# An antibody Fv against a PhoU domain-containing protein

Target, a PhoU domain-containing protein from a Synergistaceae bacterium: MNGVGDIERIGDHAQNLIELYDYKRENGVVFSPLARGEFEDMFRTVERAVCLSLESFAEEDPAKAHEVIDVLEEEIDSKEQSMRKSHIERLNHGECNPQSGVIFIDILSNMERIGDHAHNFAFIALDIAKLHA

Starting Fv, numbered sequentially along each chain: VH: EVQLQQSGAELARPGASVKLSCKASGYNAILFQMQWVKQRPGQGLEWIGAINPVLDYKRYIQNFKGKATLTADKSSSTAYMQLSSLASEDSAVYYCARIDLSPPHYLMDYWGQGTSVTVSS VL: DIVMTQSPASLSMAIGEKVTIRCITSTDIANDINWYQQKPGEPPKLLISEARYLQPGVPSRFSSSGYGTDFVFTIENMLSEDVADYYCLQDFSEDKTFGGGTKLEIK

Predicted complex (target, then binder):
């Protein structure tokens, strides 16, 4: 009953995102307005999942844990699946250069992994809240 | 679909070096990190390291630092592993492998067929 | 390096029996464990990722559970095609490590 591993992995993936965006900037990789909007939306959802998972633990609030577990994780998975599918199709049709393609997929994968670990942490927070109720 | 084709069997003398290759084909094949795994006869799997040529990144587990050198050629979609100062314990099958992160909840894992290296005195 | 202690090293089971393989880790790895199957003369095949997700095409009789340091891999209703070596792999750290393996045979 210990979420330390999940917090560590969230941090690791956040660091990977920083490095990927630095690499993207330094190499002049620019995403389309549509892709930028998708990533901004994905990022807000992931950020909310992380924040709520931490709040659910600190406040021992089952409702916040349930929002992460029951709503946000599914939303993150759905967005990730949709974005990945459409992006692979663009790569297959030569509509995106390989460097942009790798960076897109790596960013997306790191965001999805953060969501997975926020989900794990929310589940731990929920168990703790039940024990103390 | 990703396919990984590895180079043929190697027979080498102690102290020599060999360079193994792993050519990726299929869409998205060259975009992701390539990993290398060792398996001695009748033994388990041992992770060697990984190379990501897009991000210019390499990683080796401690036991293989100085033993293995990973390189890649993006234009030919080929990853390489050089093994140096060969000894009998280096006799093994060496696999290259790649992880595909599609779909969202699953890791698809693509492996080459393996390259046998035999070090004989 | 994260040490992966996999047990048993070998296992003989009859068709239809339940197979259980365990992997104990030296440190907390959350759910960052994967399970591989390797048949003779073949490369390993990923069956289960992140302690619980079945890969496409993997039969539902395969499952896994666990969190932290204690992980279990299960085959319900063993079939003859399940004869293989099985390995856990942690990907919590950048330095990946495999368990020692379990040889599964028909009794």
């Amino acid at each position: 009953m210990n979420g330390v591993g999940d917090i560590e992995r969230i941090g690791d993936h956040a660091q990977n995102l920083i490095e990927l965006y630095d690499y993207k900037r330094e190499n002049g990789v620019v995403f389309s307005p549509l892709a930028r909007g998708e990533f901004e939306d994905m990022f807000r959802t992931v950020e909310r999942a992380v924040c709520l998972s931490l709040e659910s633990f600190a406040e021992e609030d089952p409702a916040k844990a349930h929002e992460v577990i029951d709503v946000l994780e599914e939303e993150i998975d759905s967005k990730e699946q949709s974005m990945r599918k459409s992006h692979i199709e663009r790569l297959n049709h030569g509509e995106c250069n390989p460097q942009s393609g790798v960076i897109f997929i790596d960013i997306l994968s790191n965001m999805e992994r953060i969501g997975d670990h926020a989900h794990n942490f929310a589940f731990i927070a929920l168990d703790i809240a039940k024990l103390h109720a | 679909e990703v396919q990984l084709q590895q180079s043929g069997a190697e027979l080498a003398r102690p102290g020599a070096s060999v360079k193994l290759s792993c050519k990726a084909s299929g869409y998205n094949a060259i975009l992701f990190q390539m990993q290398w795994v060792k398996q001695r006869p009748g033994q388990g799997l041992e992770w060697i390291g990984a190379i990501n040529p897009v991000l210019d990144y390499k990683r080796y587990i401690q036991n293989f630092k100085g033993k293995a050198t990973l390189t890649a050629d993006k234009s030919s979609s080929t990853a390489y592993m050089q093994l140096s100062s060969l000894a009998s314990e280096d006799s093994a099958v060496y696999y290259c492998a790649r992880i595909d992160l599609s779909p969202p909840h699953y890791l698809m894992d693509y492996w080459g067929q393996g390259t046998s290296v035999t070090v004989s005195s | 390096d994260i040490v992966m202690t996999q047990s048993p090293a070998s296992l003989s089971m009859a068709i239809g029996e339940k197979v259980t393989i365990r992997c104990i880790t030296s440190t907390d790895i959350a759910n960052d464990i994967n399970w591989y199957q390797q048949k003779p003369g073949e490369p390993p095949k990923l069956l289960i990722s992140e302690a619980r997700y079945l890969q496409p095409g993997v039969p539902s009789r395969f499952s896994s559970s666990g969190y932290g340091t204690d992980f279990v891999f299960t085959i319900e209703n063993m079939l003859s095609e399940d004869v293989a070596d099985y390995y856990c792999l942690q990907d919590f750290s950048e330095d990946k490590t495999f368990g020692g393996g379990t040889k599964l045979e028909i009794k």

All structures and effects here came from prediction, and no binding was measured.

## Loops at the edge of the interface

Round 1 combined heavy L31->I and light Y53->F. Heavy L31 had no lasting contact, and light Y53 only grazed target D116. The variant was predicted to bind worse and could not be placed reliably. Such sparse contacts did not explain the loss.

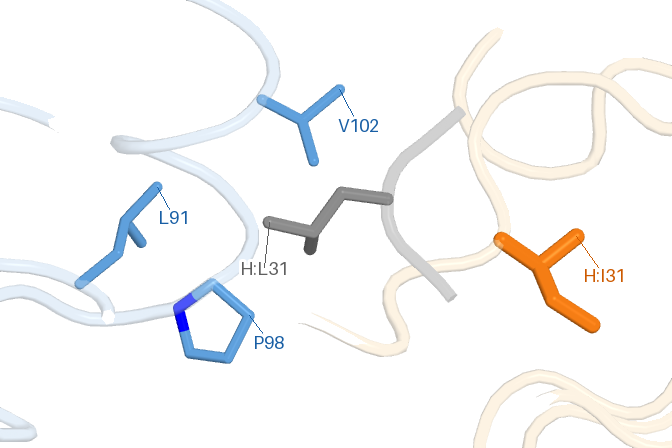
Heavy L31->I near target L91, P98 and V102, with the old side chain gray, the new one orange and target residues blue. Only one of the repeated predictions is pictured each time, with dashes for its possible hydrogen bonds; the description keeps to bonds found in a majority of the models.

Round 2 made heavy H105->R and L107->G in CDR-H3, where H105 brushed target E112 and L107 made no regular contact. The modelled interaction got much weaker, leaving the binding position uncertain. Glycine may have removed internal support from the loop, though the edits were not tested separately.

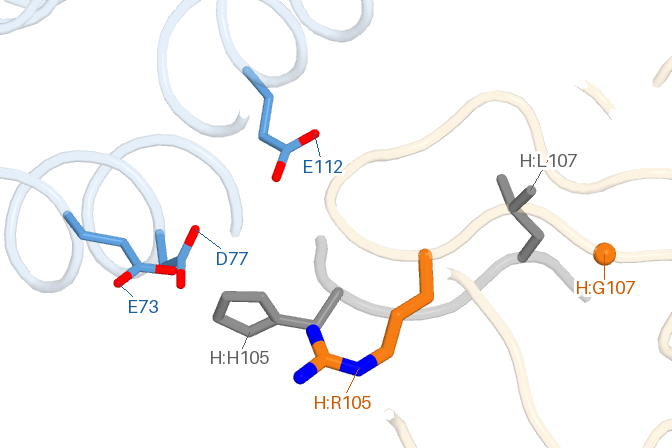
Heavy H105->R and L107->G with target E73, D77 and E112.

## Around target R113 and V102

Round 3 introduced heavy Y106->R, light D32->E and light Q55->E. Of the old residues, only light D32 engaged the target, through salt bridges to R9 and R113. The set was predicted to boost binding and became the reference. Light E32 kept those bridges, lay against target R9 and H117, and hydrogen-bonded to H117, while the other new residues formed no persistent contact. Glutamate's extra reach with the same charge was a plausible cause, but it was not isolated.

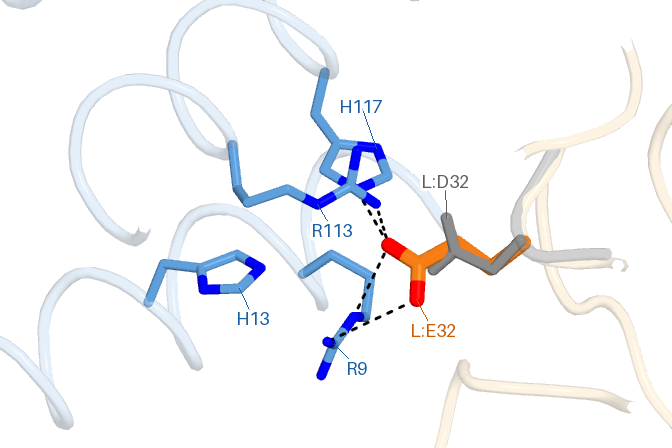
Light D32->E with target R9, H13, R113 and H117.

Round 4 tried heavy F32->W, heavy L55->Q and light E50->L. Heavy F32 had rested on target I105 and D106, heavy L55 lay against target L20 and Y23, and light E50 paired with target R113. Predicted binding was far worse, with no dependable placement. Added bulk, polarity in a hydrophobic contact and the removal of a salt bridge could each have contributed.

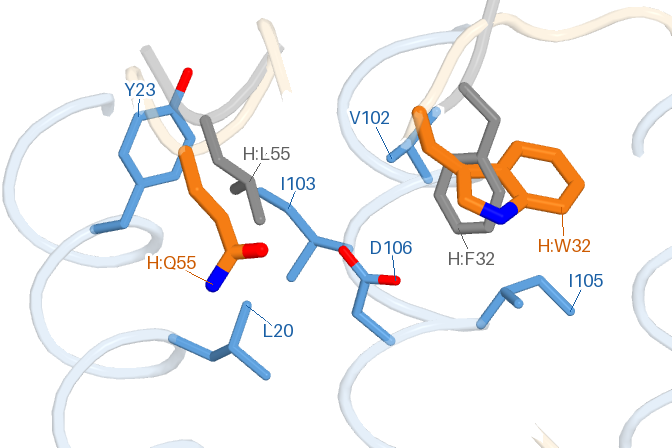
Heavy F32->W and L55->Q with target L20, Y23, V102, I103, I105 and D106.

Round 5 paired heavy F32->W with heavy N52->S. F32 still sat against target I105 and D106, and N52 skimmed target V102 and D106. This pair was predicted to diminish binding sharply, and no clear arrangement emerged. Tryptophan was common to this round and the previous one, suggesting limited room at heavy 32, although it never appeared alone.

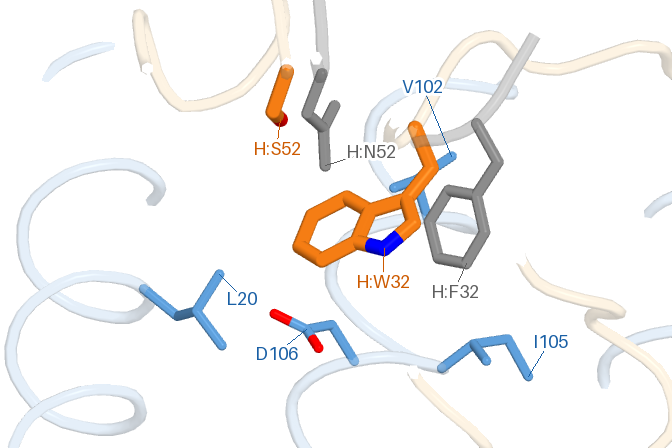
Heavy F32->W and N52->S with target L20, V102, I105 and D106.

## CDR-H3 and the target surface around E112

Round 6 made heavy L101->Y and P104->Y. L101 had lightly touched target R84 and I105, and P104 leaned on target E112. The modelled interaction stayed about the same, so the reference was kept. Y101 reached target I88 while Y104 lost touch with E112, changes that may have offset each other.

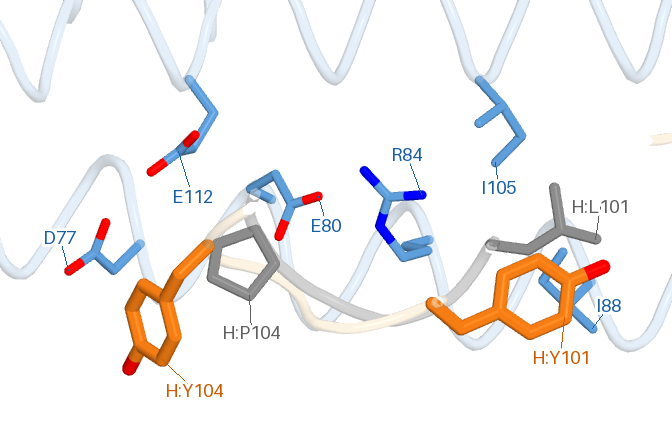
Heavy L101->Y and P104->Y with target D77, E80, R84, I88, I105 and E112.

Round 7 combined heavy Y57->I, at a position without stable contact, with heavy P104->K, where the proline met target E112. The design was predicted to bind better and took over as the reference. K104 formed salt bridges with target D77 and E112, and I57 settled against target Y23. The Fv also shifted: heavy I30 and V54 met target P98, heavy L31 met target L91, and light N31 lost its hydrogen bond to target N120. Lysine probably suited the acidic patch, but the new hydrophobic contacts may have mattered too.

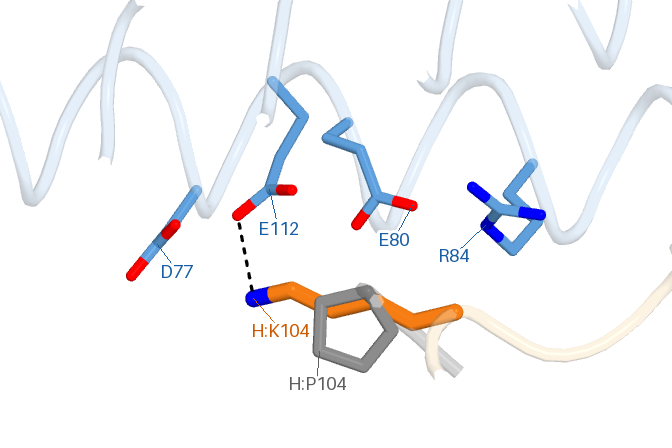
Heavy P104->K with target D77, E80, R84 and E112.

## CDR-H1, CDR-L1 and neighbouring loops

Round 8 tested heavy I30->R and light D91->E. Heavy I30 had covered target L91 and P98, while light D91 only grazed target R9. The modelled interaction got weaker. R30 made no lasting contact, and light E91 remained marginal. Heavy L55 lost its backbone hydrogen bond to target Y23 and its contact with Q99, and heavy I57 left Y23. A charged side chain was probably a poor match for the nonpolar L91 and P98 surface.

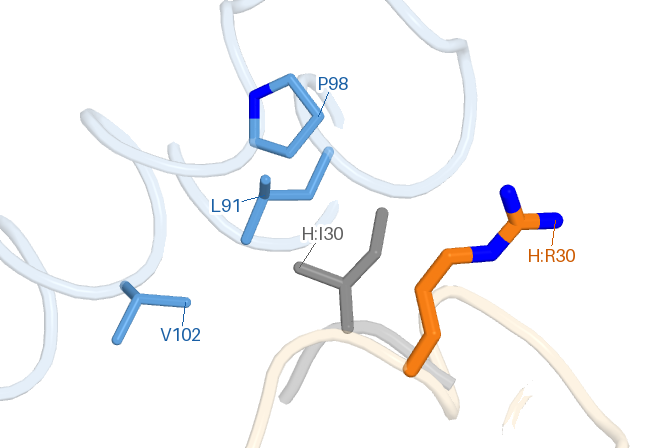
Heavy I30->R with target L91, P98 and V102.

Round 9 made heavy S102->G and light A30->N. Heavy S102 had a backbone hydrogen bond to target R84 and touched I88, and light A30 sat at the fringe of target D6 and H117. The edits were predicted to diminish binding greatly, and the complex was poorly defined. Glycine may have loosened CDR-H3, or asparagine may have crowded the light-chain contact.

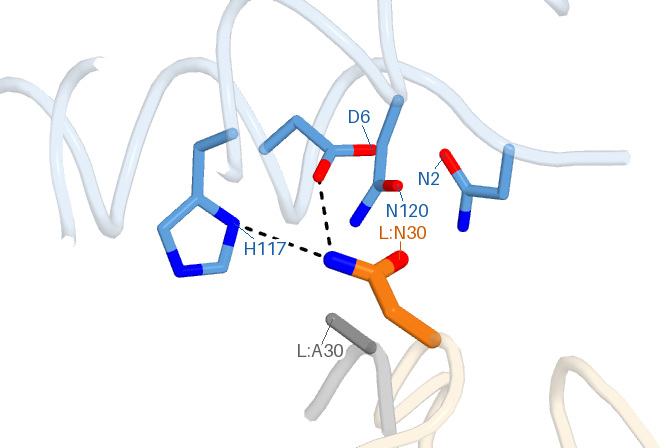
Light A30->N with target N2, D6, H117 and N120.

Round 10 brought in heavy L31->W and light D28->Y. Heavy L31 had nestled against target L91 and V102. Light D28 lay along target V4 and G5, hydrogen-bonding to the G5 backbone. The variant was predicted to bind much worse and had no trustworthy placement. Either large ring might have been hard to fit, and tyrosine could not readily copy aspartate's short reach to the backbone.

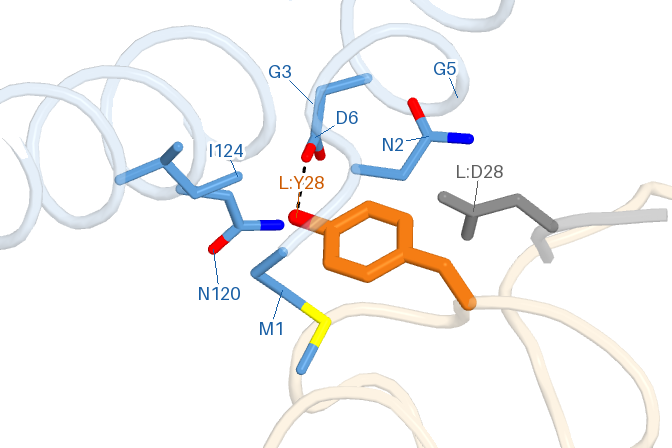
Light D28->Y with target M1, N2, G3, G5, D6, N120 and I124.

## The CDR-H3 tip and CDR-H2

Round 11 made heavy P103->A and H105->R. The P103 backbone had hydrogen-bonded to target R84, and H105 had no consistent partner. The modelled interaction got stronger, making this the reference. The changes in contact offered little explanation: A103 only brushed R84, R105 found no regular partner, heavy L31 left target V102, and heavy R106 lost a hydrogen bond to target S109. Removing proline may have let the loop relax. Since R105 was tolerated here, L107->G became the likelier problem in round 2, though the surrounding sequence differed.

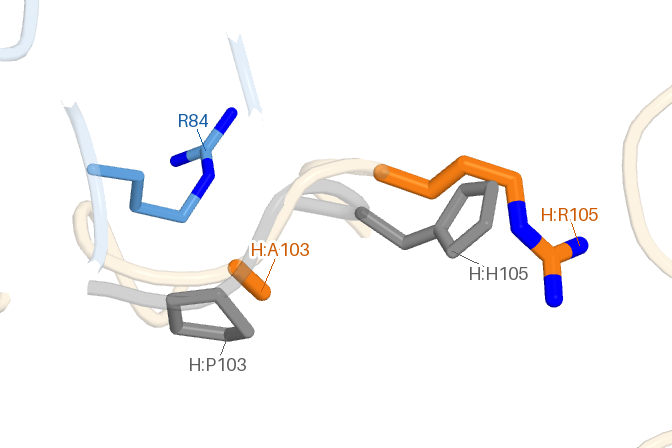
Heavy P103->A and H105->R with target R84.

Round 12 combined heavy V54->P, S102->W and K104->T. V54 had lain against target P98 and V102, S102 met target R84 and I88, and K104 bridged target D77 and E112. Predicted binding became far worse. P54 touched target Q99 and V102 and made a backbone hydrogen bond to Q99. W102 kept I88 but lost the R84 bond, and T104 touched target E80 and E112 without salt bridges. Heavy N28, heavy L55 and light D28 also lost hydrogen bonds. Fresh packing, including heavy L101 against target I88, apparently could not replace these polar contacts.

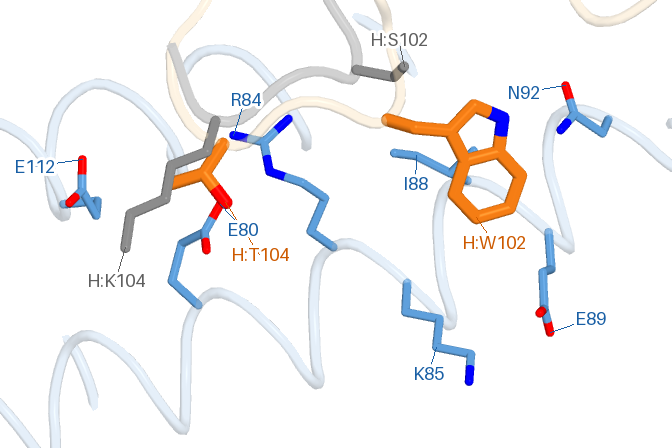
Heavy K104->T and S102->W with target E80, R84, K85, I88, E89, N92 and E112.

Round 13 tried heavy L55->P, heavy K104->E and light E94->P. Heavy L55 had contacted target Y23, Q99, V102 and I103, with a backbone hydrogen bond to Y23. Heavy K104 held its salt bridges, and light E94 grazed target N16. The modelled interaction weakened greatly. P55 retained only packing against Y23, E104 sat near the like charges of target E80 and E112, and light P94 had no persistent contact. Repulsion and the reduced hydrophobic contact probably both played a part.

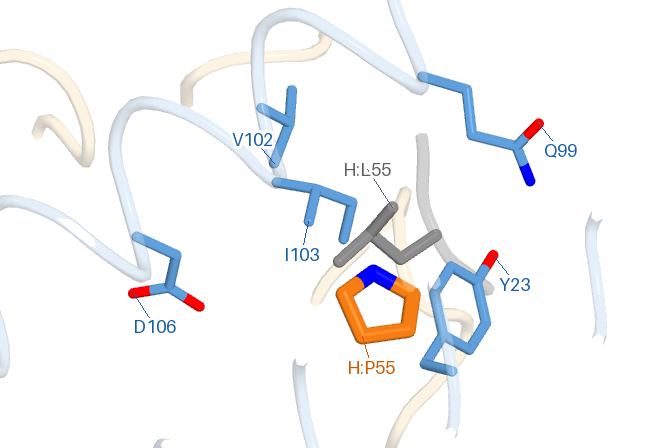
Heavy L55->P with target Y23, Q99, V102, I103 and D106.

## The light chain around target R9

Round 14 paired heavy N52->D with light E32->K. Heavy N52 had skimmed target V102 and D106, while light E32 engaged target R9, R113 and H117. The pair was predicted to bind far worse, and its position could not be established. Lysine would have faced the target's arginines, and the new aspartate might have approached target D106, so repulsion was plausible at either site.

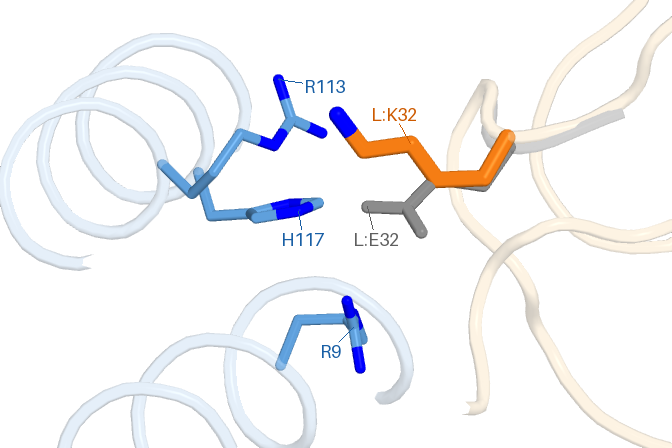
Light E32->K, laid onto the earlier design's pose, with target R9, R113 and H117.

Round 15 made light F92->R and S93->K. F92 had spread across target G5, E8 and R9, with a backbone hydrogen bond to R9, which S93 only brushed. The edits were predicted to diminish binding severely. R92 kept that bond and gained salt bridges to target E8 and D12, but placed its charge beside R9. K93 made no lasting contact. Light D28 lost its hydrogen bonds to the target backbone, and heavy N28 lost its bond to target N92. Extra positive charge near R9 may have outweighed the new bridges.

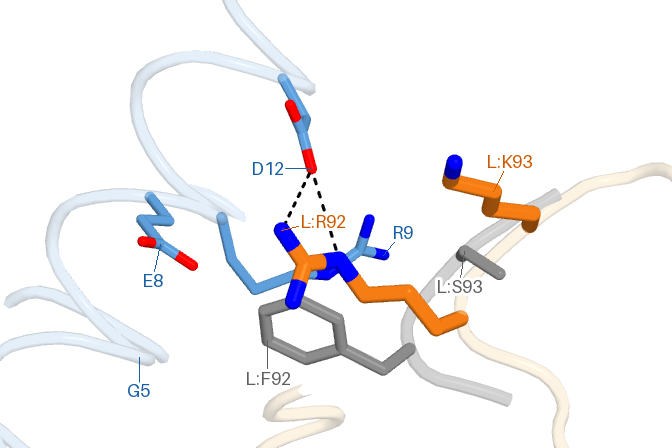
Light F92->R and S93->K with target G5, E8, R9 and D12.

## Contacts near target R84, P98 and R9

Round 16 tested heavy A103->S and K104->P. A103 had lightly touched target R84, and K104 was paired with target D77 and E112. The variant was predicted to bind worse. S103 stayed marginal, P104 rested on R84 without the salt bridges, and heavy R106 regained its hydrogen bond to target S109. With serine changing little, the result supported a role for the lysine's charge.

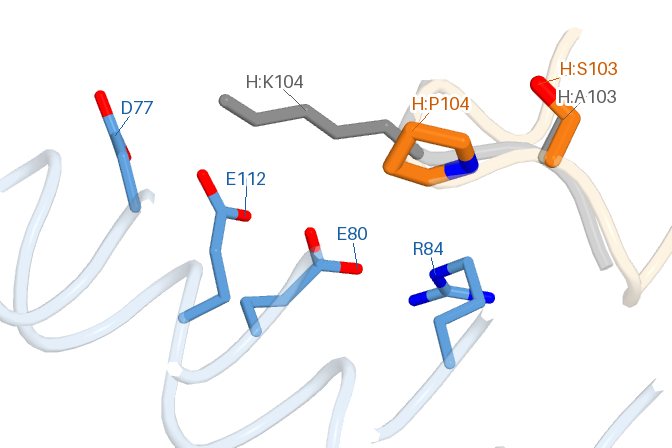
Heavy K104->P and A103->S with target D77, E80, R84 and E112.

Round 17 made heavy V54->T and light F92->I. Heavy V54 had touched target P98 and V102, and light F92 covered target G5, E8 and R9. Predicted binding was essentially unchanged, and the reference stood. T54 kept valine's contacts, probably because of its similar shape. I92 touched only R9. Light D28 traded its hydrogen bond to target V4 for one to R9, and light E32 lost its R9 salt bridge, suggesting some room for rearrangement.

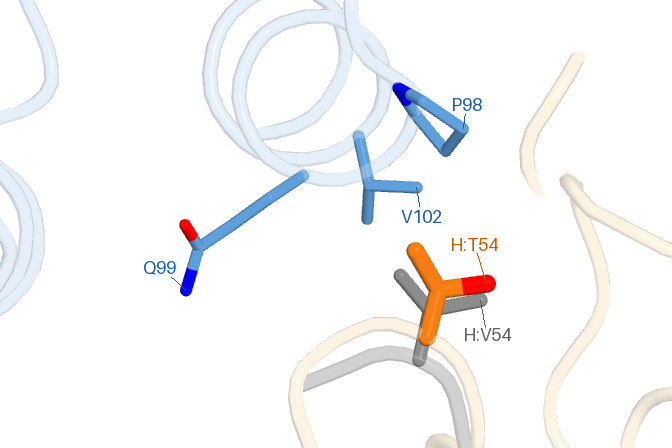
Heavy V54->T with target P98, Q99 and V102.

## What the target favors

The best design came from round 11. It carried heavy Y57->I, P103->A, P104->K, H105->R and Y106->R, plus light D32->E and Q55->E. It was predicted to bind far better than the start, with a confidently modelled interface.

Final sequence: VH: EVQLQQSGAELARPGASVKLSCKASGYNAILFQMQWVKQRPGQGLEWIGAINPVLDIKRYIQNFKGKATLTADKSSSTAYMQLSSLASEDSAVYYCARIDLSAKRRLMDYWGQGTSVTVSS VL: DIVMTQSPASLSMAIGEKVTIRCITSTDIANEINWYQQKPGEPPKLLISEARYLEPGVPSRFSSSGYGTDFVFTIENMLSEDVADYYCLQDFSEDKTFGGGTKLEIK

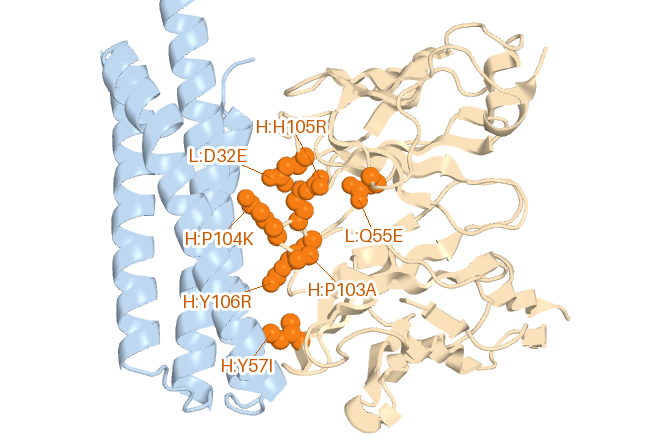
The final complex, with the target pale blue, the binder pale orange and side chains that differ from the start as orange spheres.

The predictions favored charges complementary to the target: acidic residues at light 32 and 50 facing target R113, with light E32 also reaching R9 and H117, and lysine at heavy 104 facing target D77 and E112. In the final model, heavy R106 also paired with target D106.

They also favored moderate-sized, mostly nonpolar side chains at heavy 30, 31, 54 and 55, against target Y23, L91, P98, V102 and I103. A hydrophobic residue suited light 92, where isoleucine was tolerated alongside threonine at heavy 54. Hydrogen bonds completed the interface, from light D28 to the target V4 and G5 backbone, light Y67 to target D6, heavy N28 to target N92, and the heavy S102 backbone to target R84.

Since edits came in groups, the warnings apply to combinations. The predictions disfavored those containing positive charge near target R9, loss of the heavy 104 lysine, arginine at heavy 30, large rings at heavy 31 or light 28, tryptophan at heavy 32, proline at heavy 54 or 55, or new glycines in CDR-H3.